# Fitting a Minibinder to a Mixed Surface on Phosphoglycerate Mutase

How do you hold on to a surface where greasy side chains sit right beside charged ones? Covering the nonpolar parts pays, but pulling water away from a charge is costly unless a partner takes its place. That is the problem this site on phosphoglycerate mutase poses for our 70-residue minibinder. Every structure and outcome you will meet is a computer prediction, with no laboratory measurement behind it.

Here is the target: MKKIIVIRHCSATGQERDAELTTDGKNQANTLATFLLEQHPQIDHIISSPFVRAIDSIRPYALQANLPIQKDERLAERLLSDVPMDDWMQKLESTFTNIDIAFSGGESTKQAMDRAISLIEDILQLNHTTTLLVTHGNLLTLILKHFDHTIGFNEWRTLTNPDMYEITIDEQCRLKRLWEAPSK

And here is the starting binder: MTQQEEKELAEELNNRLQAIVNVLKDAQSLIREISGGENPDEGGQEMIDEIEAIKQVLERIGMFIYWAYF

Co-folded model of the target and the binder:
Amino acid sequence: MKKIIVIRHCSATGQERDAELTTDGKNQANTLATFLLEQHPQIDHIISSPFVRAIDSIRPYALQANLPIQKDERLAERLLSDVPMDDWMQKLESTFTNIDIAFSGGESTKQAMDRAISLIEDILQLNHTTTLLVTHGNLLTLILKHFDHTIGFNEWRTLTNPDMYEITIDEQCRLKRLWEAPSK
Amino acid sequence: MTQQEEKELAEELNNRLQAIVNVLKDAQSLIREISGGENPDEGGQEMIDEIEAIKQVLERIGMFIYWAYF
Repeated sequence: MKKIIVIRHCSATGQERDAELTTDGKNQANTLATFLLEQHPQIDHIISSPFVRAIDSIRPYALQANLPIQKDERLAERLLSDVPMDDWMQKLESTFTNIDIAFSGGESTKQAMDRAISLIEDILQLNHTTTLLVTHGNLLTLILKHFDHTIGFNEWRTLTNPDMYEITIDEQCRLKRLWEAPSK
Repeated sequence: MTQQEEKELAEELNNRLQAIVNVLKDAQSLIREISGGENPDEGGQEMIDEIEAIKQVLERIGMFIYWAYF
């Protein structure tokens, strides 16, 4: 039995690779560290999107747990399009139904999901008990969709910063949302 | 405001901006119809281009909403 905990990064100032956490995001990262130390002492591996906001979301935890943060590009956010699009929300919704659709310069759902699952397959060949993945909202949803095909646009819409899911991989796979965002 | 409440408002804002874009598309179609169809005259084409610039601003705002709240 192996566990994977997938985290959506804390609140950030923007979407570029080097965008930093907001002040609220930094506070969220400290809260996240306390939660993980208290509730998930079995974490022995950390892999993060290389984007600054993802790394910084888990850095307080990693320092306190004395675990290195491994970077992997397969956890980068799903690129929907490299240009602004008319009706982007409807187009994003359609990508959950038609997983092969790709817009200008972007990835299809299938392409993004496949790269994330490739990383998970590599993890399952290692001797870690619980691996922590830090990623972004769209890609987190696609990872969940791989294990539960009913997950899609509605679940993506309800994600918070941060957000967190546990995937338990046994003879069957189980998903559990671990995070309840506090009121502001 | 909770993050979920912020997302609901952001989604409503995005929906309203998209409705404006759709009205602007309809306006461009009407301009083409009164100014020469597929080959609008110079005045018709200038109006179409100005409306296109407005649509592009609204589409960029829509993408900002996506990146900021989703």

The binder presents two helices. The first offers mostly polar side chains, including Glu11 to the target's Arg157, and Gln18 and Lys25 to the target's Asp86. The second lies along the target's Pro84, Met85 and Trp88, and the binder's closing Phe70 rests against the target's Trp88, Met89 and Trp156.

At each step, a script mutates the best binder so far, which we call the incumbent, and we compare the two.

## 1. Glu6Pro

For the Glu6Pro variant, binding to the target probably deteriorates. Glu6, early in the first helix, forms a salt bridge with the target's Lys184. Proline removes that charge and cannot donate a backbone hydrogen bond to the helix. Either could matter, but the variant has no dependable modelled pose to examine. The starting design stays.

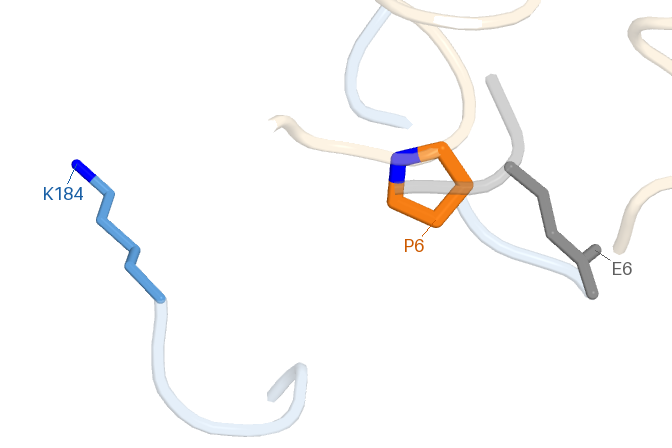
Glu6Pro near the target's Lys184, with the old side chain in gray, the new one in orange and target residues in blue. Throughout, dashed lines are the polar contacts of just the one model drawn; the text counts only contacts that most of the models share.

## 2. Glu6Gln and Glu59Gln

With Glu6Gln and Glu59Gln, the predicted affinity stays about where it was. Gln6 gives up the bridge to the target's Lys184. On the second helix, Glu59 lies against the target's Met85 and Asp86, acid beside acid. Gln59 removes that repulsion and also reaches the target's Pro84. A loss and a gain may cancel, or both may be small. We keep neither mutation.

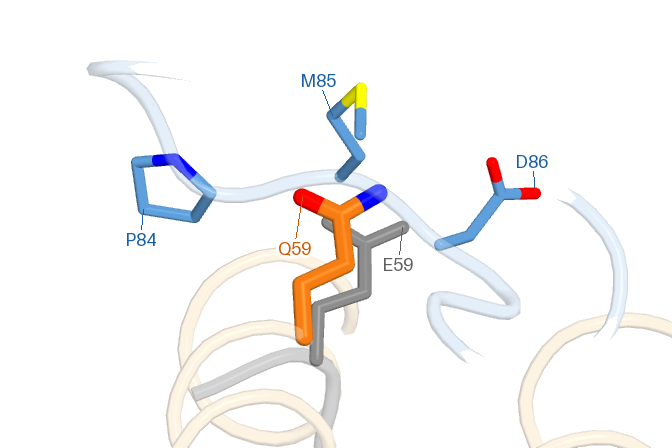
Glu59Gln beside the target's Pro84, Met85 and Asp86.

## 3. Gln3Lys

When Gln3Lys is applied, the association should weaken. Gln3, at the start of the first helix, nestles against the target's Thr160 and Asn161 and hydrogen-bonds to the latter's backbone. Lysine replaces a neutral amide with a charge that may suit this spot poorly, though its placement is too uncertain to tell. Gln3 stays.

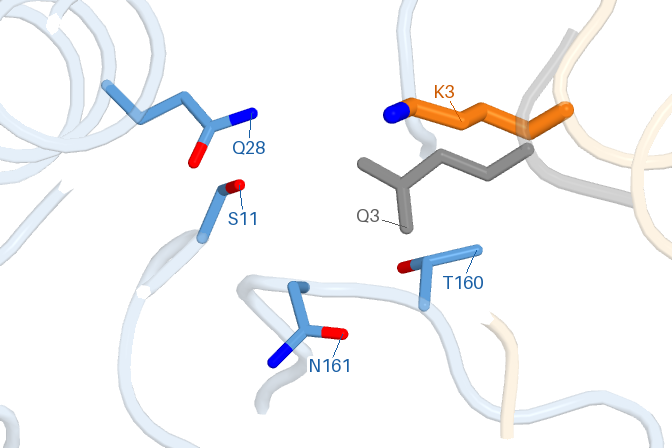
Gln3Lys with the target's Ser11, Gln28, Thr160 and Asn161.

## 4. Glu11Arg

So here's the deal with Glu11Arg: it is predicted to bind worse. Glu11, on the first helix, touches the target's Met89 and pairs with its Arg157. Reversing the charge would set one arginine against another. That repulsion is a plausible cause, although no trustworthy complex emerges to confirm it. The incumbent stands.

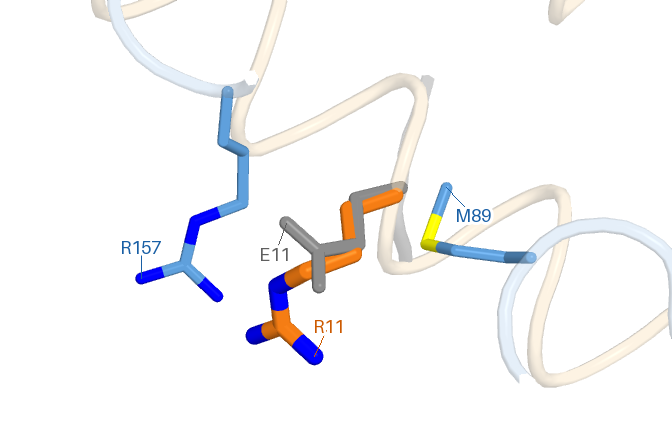
Glu11Arg with the target's Met89 and Arg157.

## 5. Gln3Met

Next comes Gln3Met, and its consequence is weaker predicted binding. Methionine is about glutamine's size, but cannot reproduce its hydrogen bond to the backbone of the target's Asn161. Again the pose is unreliable. Since both a charged and a nonpolar replacement fall short, we can infer that the amide matters, and we keep it.

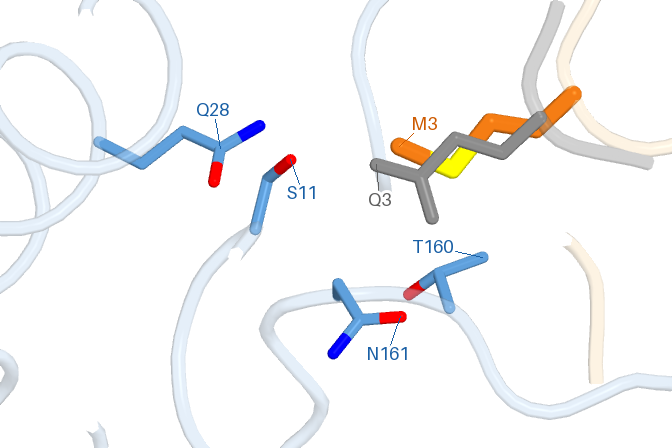
Gln3Met with the target's Ser11, Gln28, Thr160 and Asn161.

## 6. Glu59Tyr

For the Glu59Tyr variant, binding probably improves a great deal. The acid beside the target's Asp86 disappears, and the ring spreads over the target's Pro84, Met85 and Asp86. Meanwhile, the target's Met89 trades contact with the binder's Glu11 for its Tyr66.

Recall that Gln59 touches the same residues without a net gain, albeit alongside another mutation. Tyrosine may therefore add useful nonpolar surface as well as relieving repulsion. This variant becomes the incumbent.

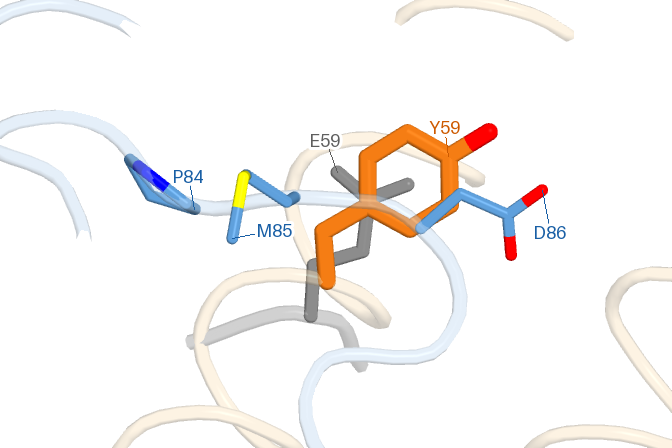
Glu59Tyr against the target's Pro84, Met85 and Asp86.

## 7. Lys25Tyr and Tyr66Leu

With Lys25Tyr and Tyr66Leu, the predicted affinity falls sharply. Lys25, on the first helix, forms a salt bridge with the target's Asp86 that tyrosine cannot make. Tyr66, on the second, leans on the target's Trp88, Met89, Leu92 and Trp156, where leucine would offer less reach. The variant finds no convincing pose, and we cannot divide the blame. Both mutations are dropped.

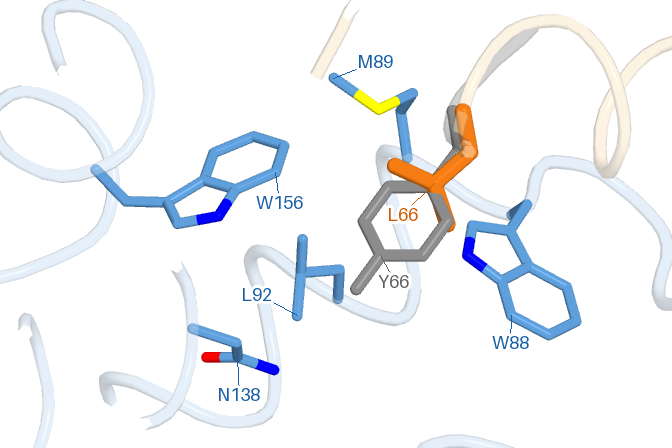
Tyr66Leu, with the variant laid onto the earlier design's pose, near the target's Trp88, Met89, Leu92, Asn138 and Trp156.

## 8. Arg60Tyr

When Arg60Tyr is applied, binding should persist essentially unchanged. From the second helix, the old and new side chains both rest on the target's Pro84. The ring finds no further partner, and the positive charge is apparently dispensable. Arg60 remains.

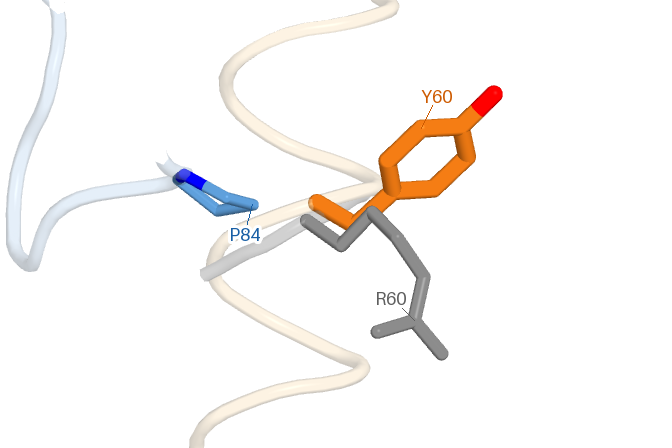
Arg60Tyr beside the target's Pro84.

## 9. Asn14His

Here's the story with Asn14His: it is expected to bind about the same. In the incumbent, this first-helix asparagine only grazes the target's Asp87 and Met89. Histidine hydrogen-bonds to the former and settles against the latter. Those new contacts bring no evident benefit, perhaps because the hydrogen bond merely replaces one with water. We keep Asn14.

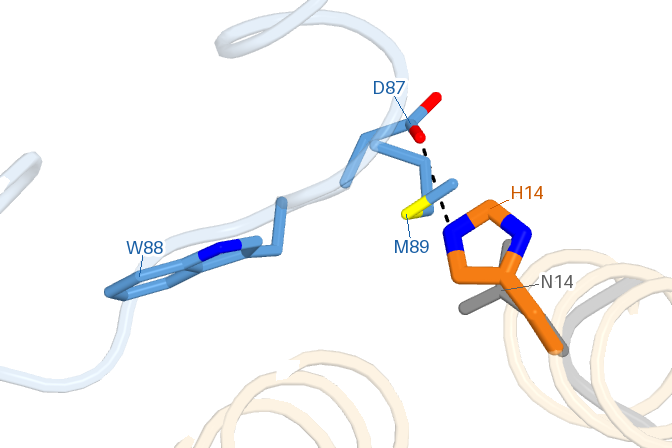
Asn14His with the target's Asp87, Trp88 and Met89.

## 10. Val21Lys

We turn to Val21Lys, which makes predicted binding much worse. Val21, on the first helix, just brushes the target's Asp86, so a lysine might look attractive. But that aspartate already engages the binder's Gln18 and Lys25, and a long charged chain could crowd them or disturb the binder's own packing. Without a reliable pose, this is conjecture. Val21 stays.

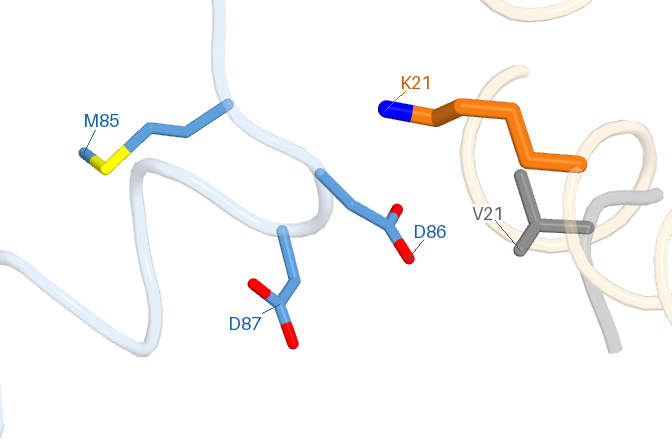
Val21Lys near the target's Met85, Asp86 and Asp87.

## 11. Arg60Ile

For the Arg60Ile variant, binding probably holds steady. Isoleucine meets the target's Pro84 just as arginine and tyrosine do. Charged, aromatic and branched side chains all serve, suggesting that a little hydrocarbon against the proline is enough. The incumbent is unchanged.

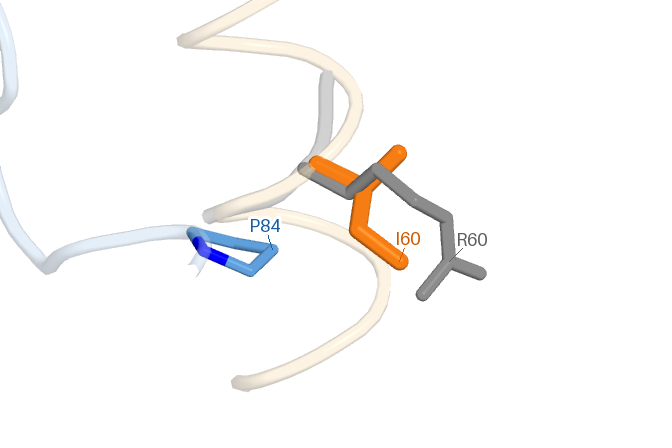
Arg60Ile beside the target's Pro84.

## 12. Tyr59Ile

With Tyr59Ile, the computed affinity hardly moves. Isoleucine covers the same target residues, Pro84, Met85 and Asp86. Nearby contacts shuffle, with the binder's Asn14 regaining its hydrogen bond to the target's Trp88. So position 59 seems to want uncharged, hydrophobic bulk, with or without a ring. Tyr59 is retained.

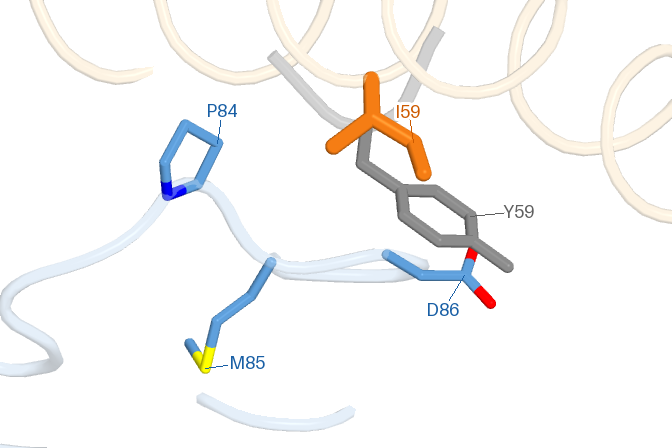
Tyr59Ile against the target's Pro84, Met85 and Asp86.

## 13. Met1Asp

When Met1Asp is applied, binding should stay much as it is. Met1, on the binder's leading tail, skims the target's Lys184. Aspartate forms no salt bridge there and only skims the target's Ala181 instead. This end looks peripheral, and the mutation is not kept.

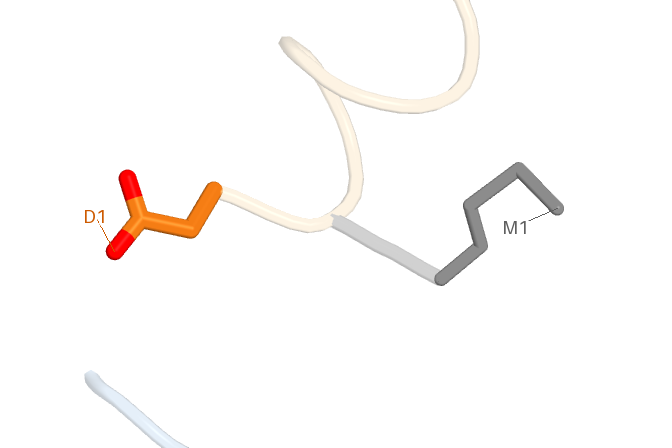
Met1Asp, with the old binder laid onto the new pose and no target residue close enough to be drawn.

## 14. Met63Trp

So here's the deal with Met63Trp: it is predicted to bind better. Met63, on the second helix, touches the target's Pro84 and Trp88. Tryptophan keeps both and extends along the target's loop to Leu80, Ser81, Val83 and Met85. Its broad double ring plausibly fills space that methionine leaves open.

The binder's Glu11 and Asn14 also recover contacts with the target's Met89 and Trp88, while Tyr66 slips away from the target's Met89 and Leu92. We carry Trp63 forward with Tyr59.

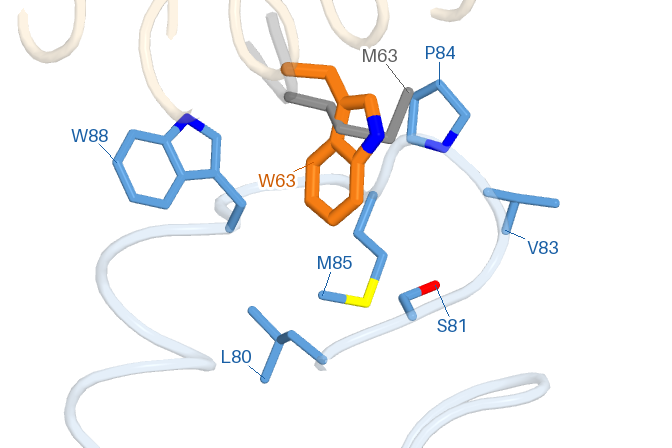
Met63Trp among the target's Leu80, Ser81, Val83, Pro84, Met85 and Trp88.

## 15. Trp63Phe

Now consider Trp63Phe, for which predicted binding worsens greatly. Phenylalanine keeps the target's Trp88 and picks up its Gln15, but loses the loop from Leu80 to Met85. The binder's Glu11 and Asn14 shed contacts too. Being aromatic is apparently insufficient, and the size and shape to reach that loop seem to count. Trp63 stays.

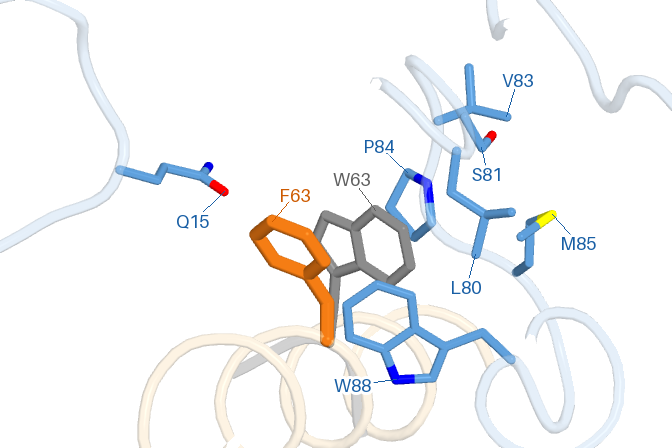
Trp63Phe with the target's Gln15, Trp88 and loop residues from Leu80 to Met85.

## 16. Glu11Asp

For the Glu11Asp variant, binding probably deteriorates severely. Aspartate preserves the salt bridge with the target's Arg157 but no longer touches its Met89. The binder's Asn14, Trp63 and Tyr66 each lose some packing as well.

The Met89 contact alone is an unlikely explanation, since it also disappears in step 6. Perhaps the shorter acid keeps its bridge only by pulling the interface out of alignment. We keep glutamate.

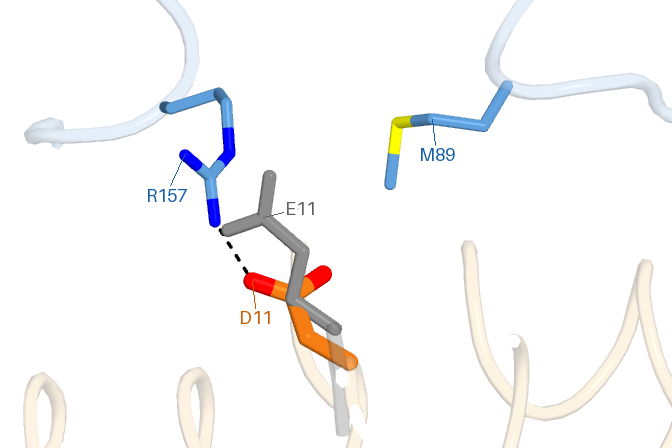
Glu11Asp with the target's Met89 and Arg157.

## 17. Gln4Met and Tyr66Lys

With Gln4Met and Tyr66Lys, the predicted affinity rises. On the first helix, Gln4 hardly reaches the target's Thr158, whereas methionine sits against it. On the second, Lys66 keeps the target's Trp88 but gives up tyrosine's contacts with its Leu80 and Trp156. The binder's Trp67 gains contact with the target's Gly14.

Methionine may add nonpolar packing, and lysine can lie favorably along an aromatic ring, but neither is tested alone, so neither can claim the credit. Both are carried forward.

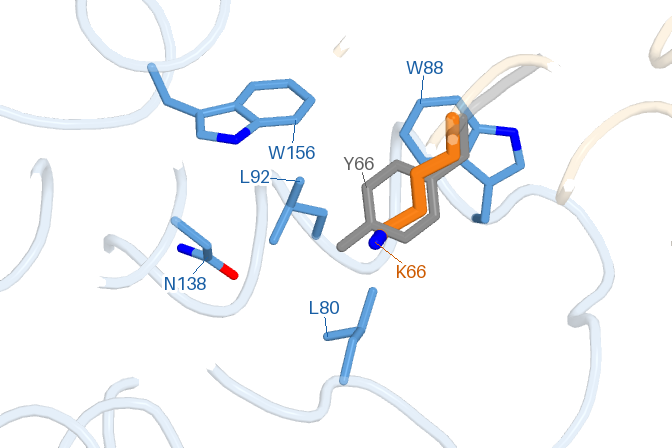
Tyr66Lys with the target's Leu80, Trp88, Leu92, Asn138 and Trp156.

## What this target wants

The best design overall combines Gln4Met, Glu59Tyr, Met63Trp and Tyr66Lys. It is predicted to bind far better than the start, with a confidently modelled interface.

Here is its sequence: MTQMEEKELAEELNNRLQAIVNVLKDAQSLIREISGGENPDEGGQEMIDEIEAIKQVLYRIGWFIKWAYF

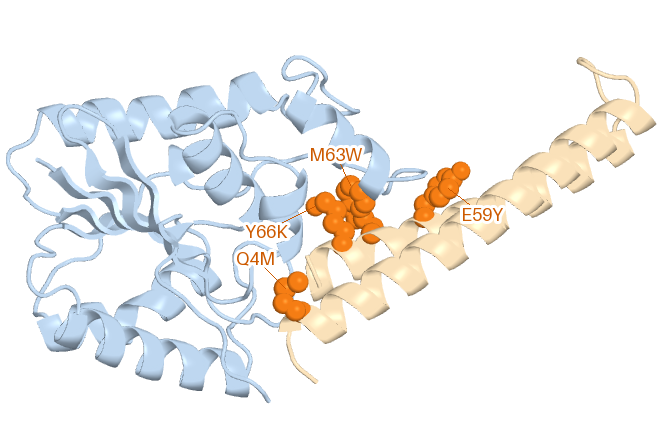
The final complex, with the target in pale blue, the binder in pale orange and side chains that differ from the start as orange spheres.

On the binder's second helix, the predictions favor covering the target's loop around Pro84 and Met85. That means tyrosine or isoleucine at 59 and tryptophan at 63. Position 60 is permissive. Met4 and Lys66 are favored as a pair, while the untested Trp67 and Phe70 complete the modelled packing.

On the first helix, the predictions favor precise polar partners: glutamine at 3 for the target's Asn161 backbone, and glutamate at 11 for its Arg157. They also support keeping Val21 and, more tentatively, Lys25 opposite the target's Asp86.

They argue against proline at 6, lysine at 21, an acid at 59, phenylalanine at 63, and shortening or reversing the charged side chain at 11. For this target, the predictions favor broad nonpolar cover over the loop, flanked by polar side chains with both the charge and the reach to suit their partners.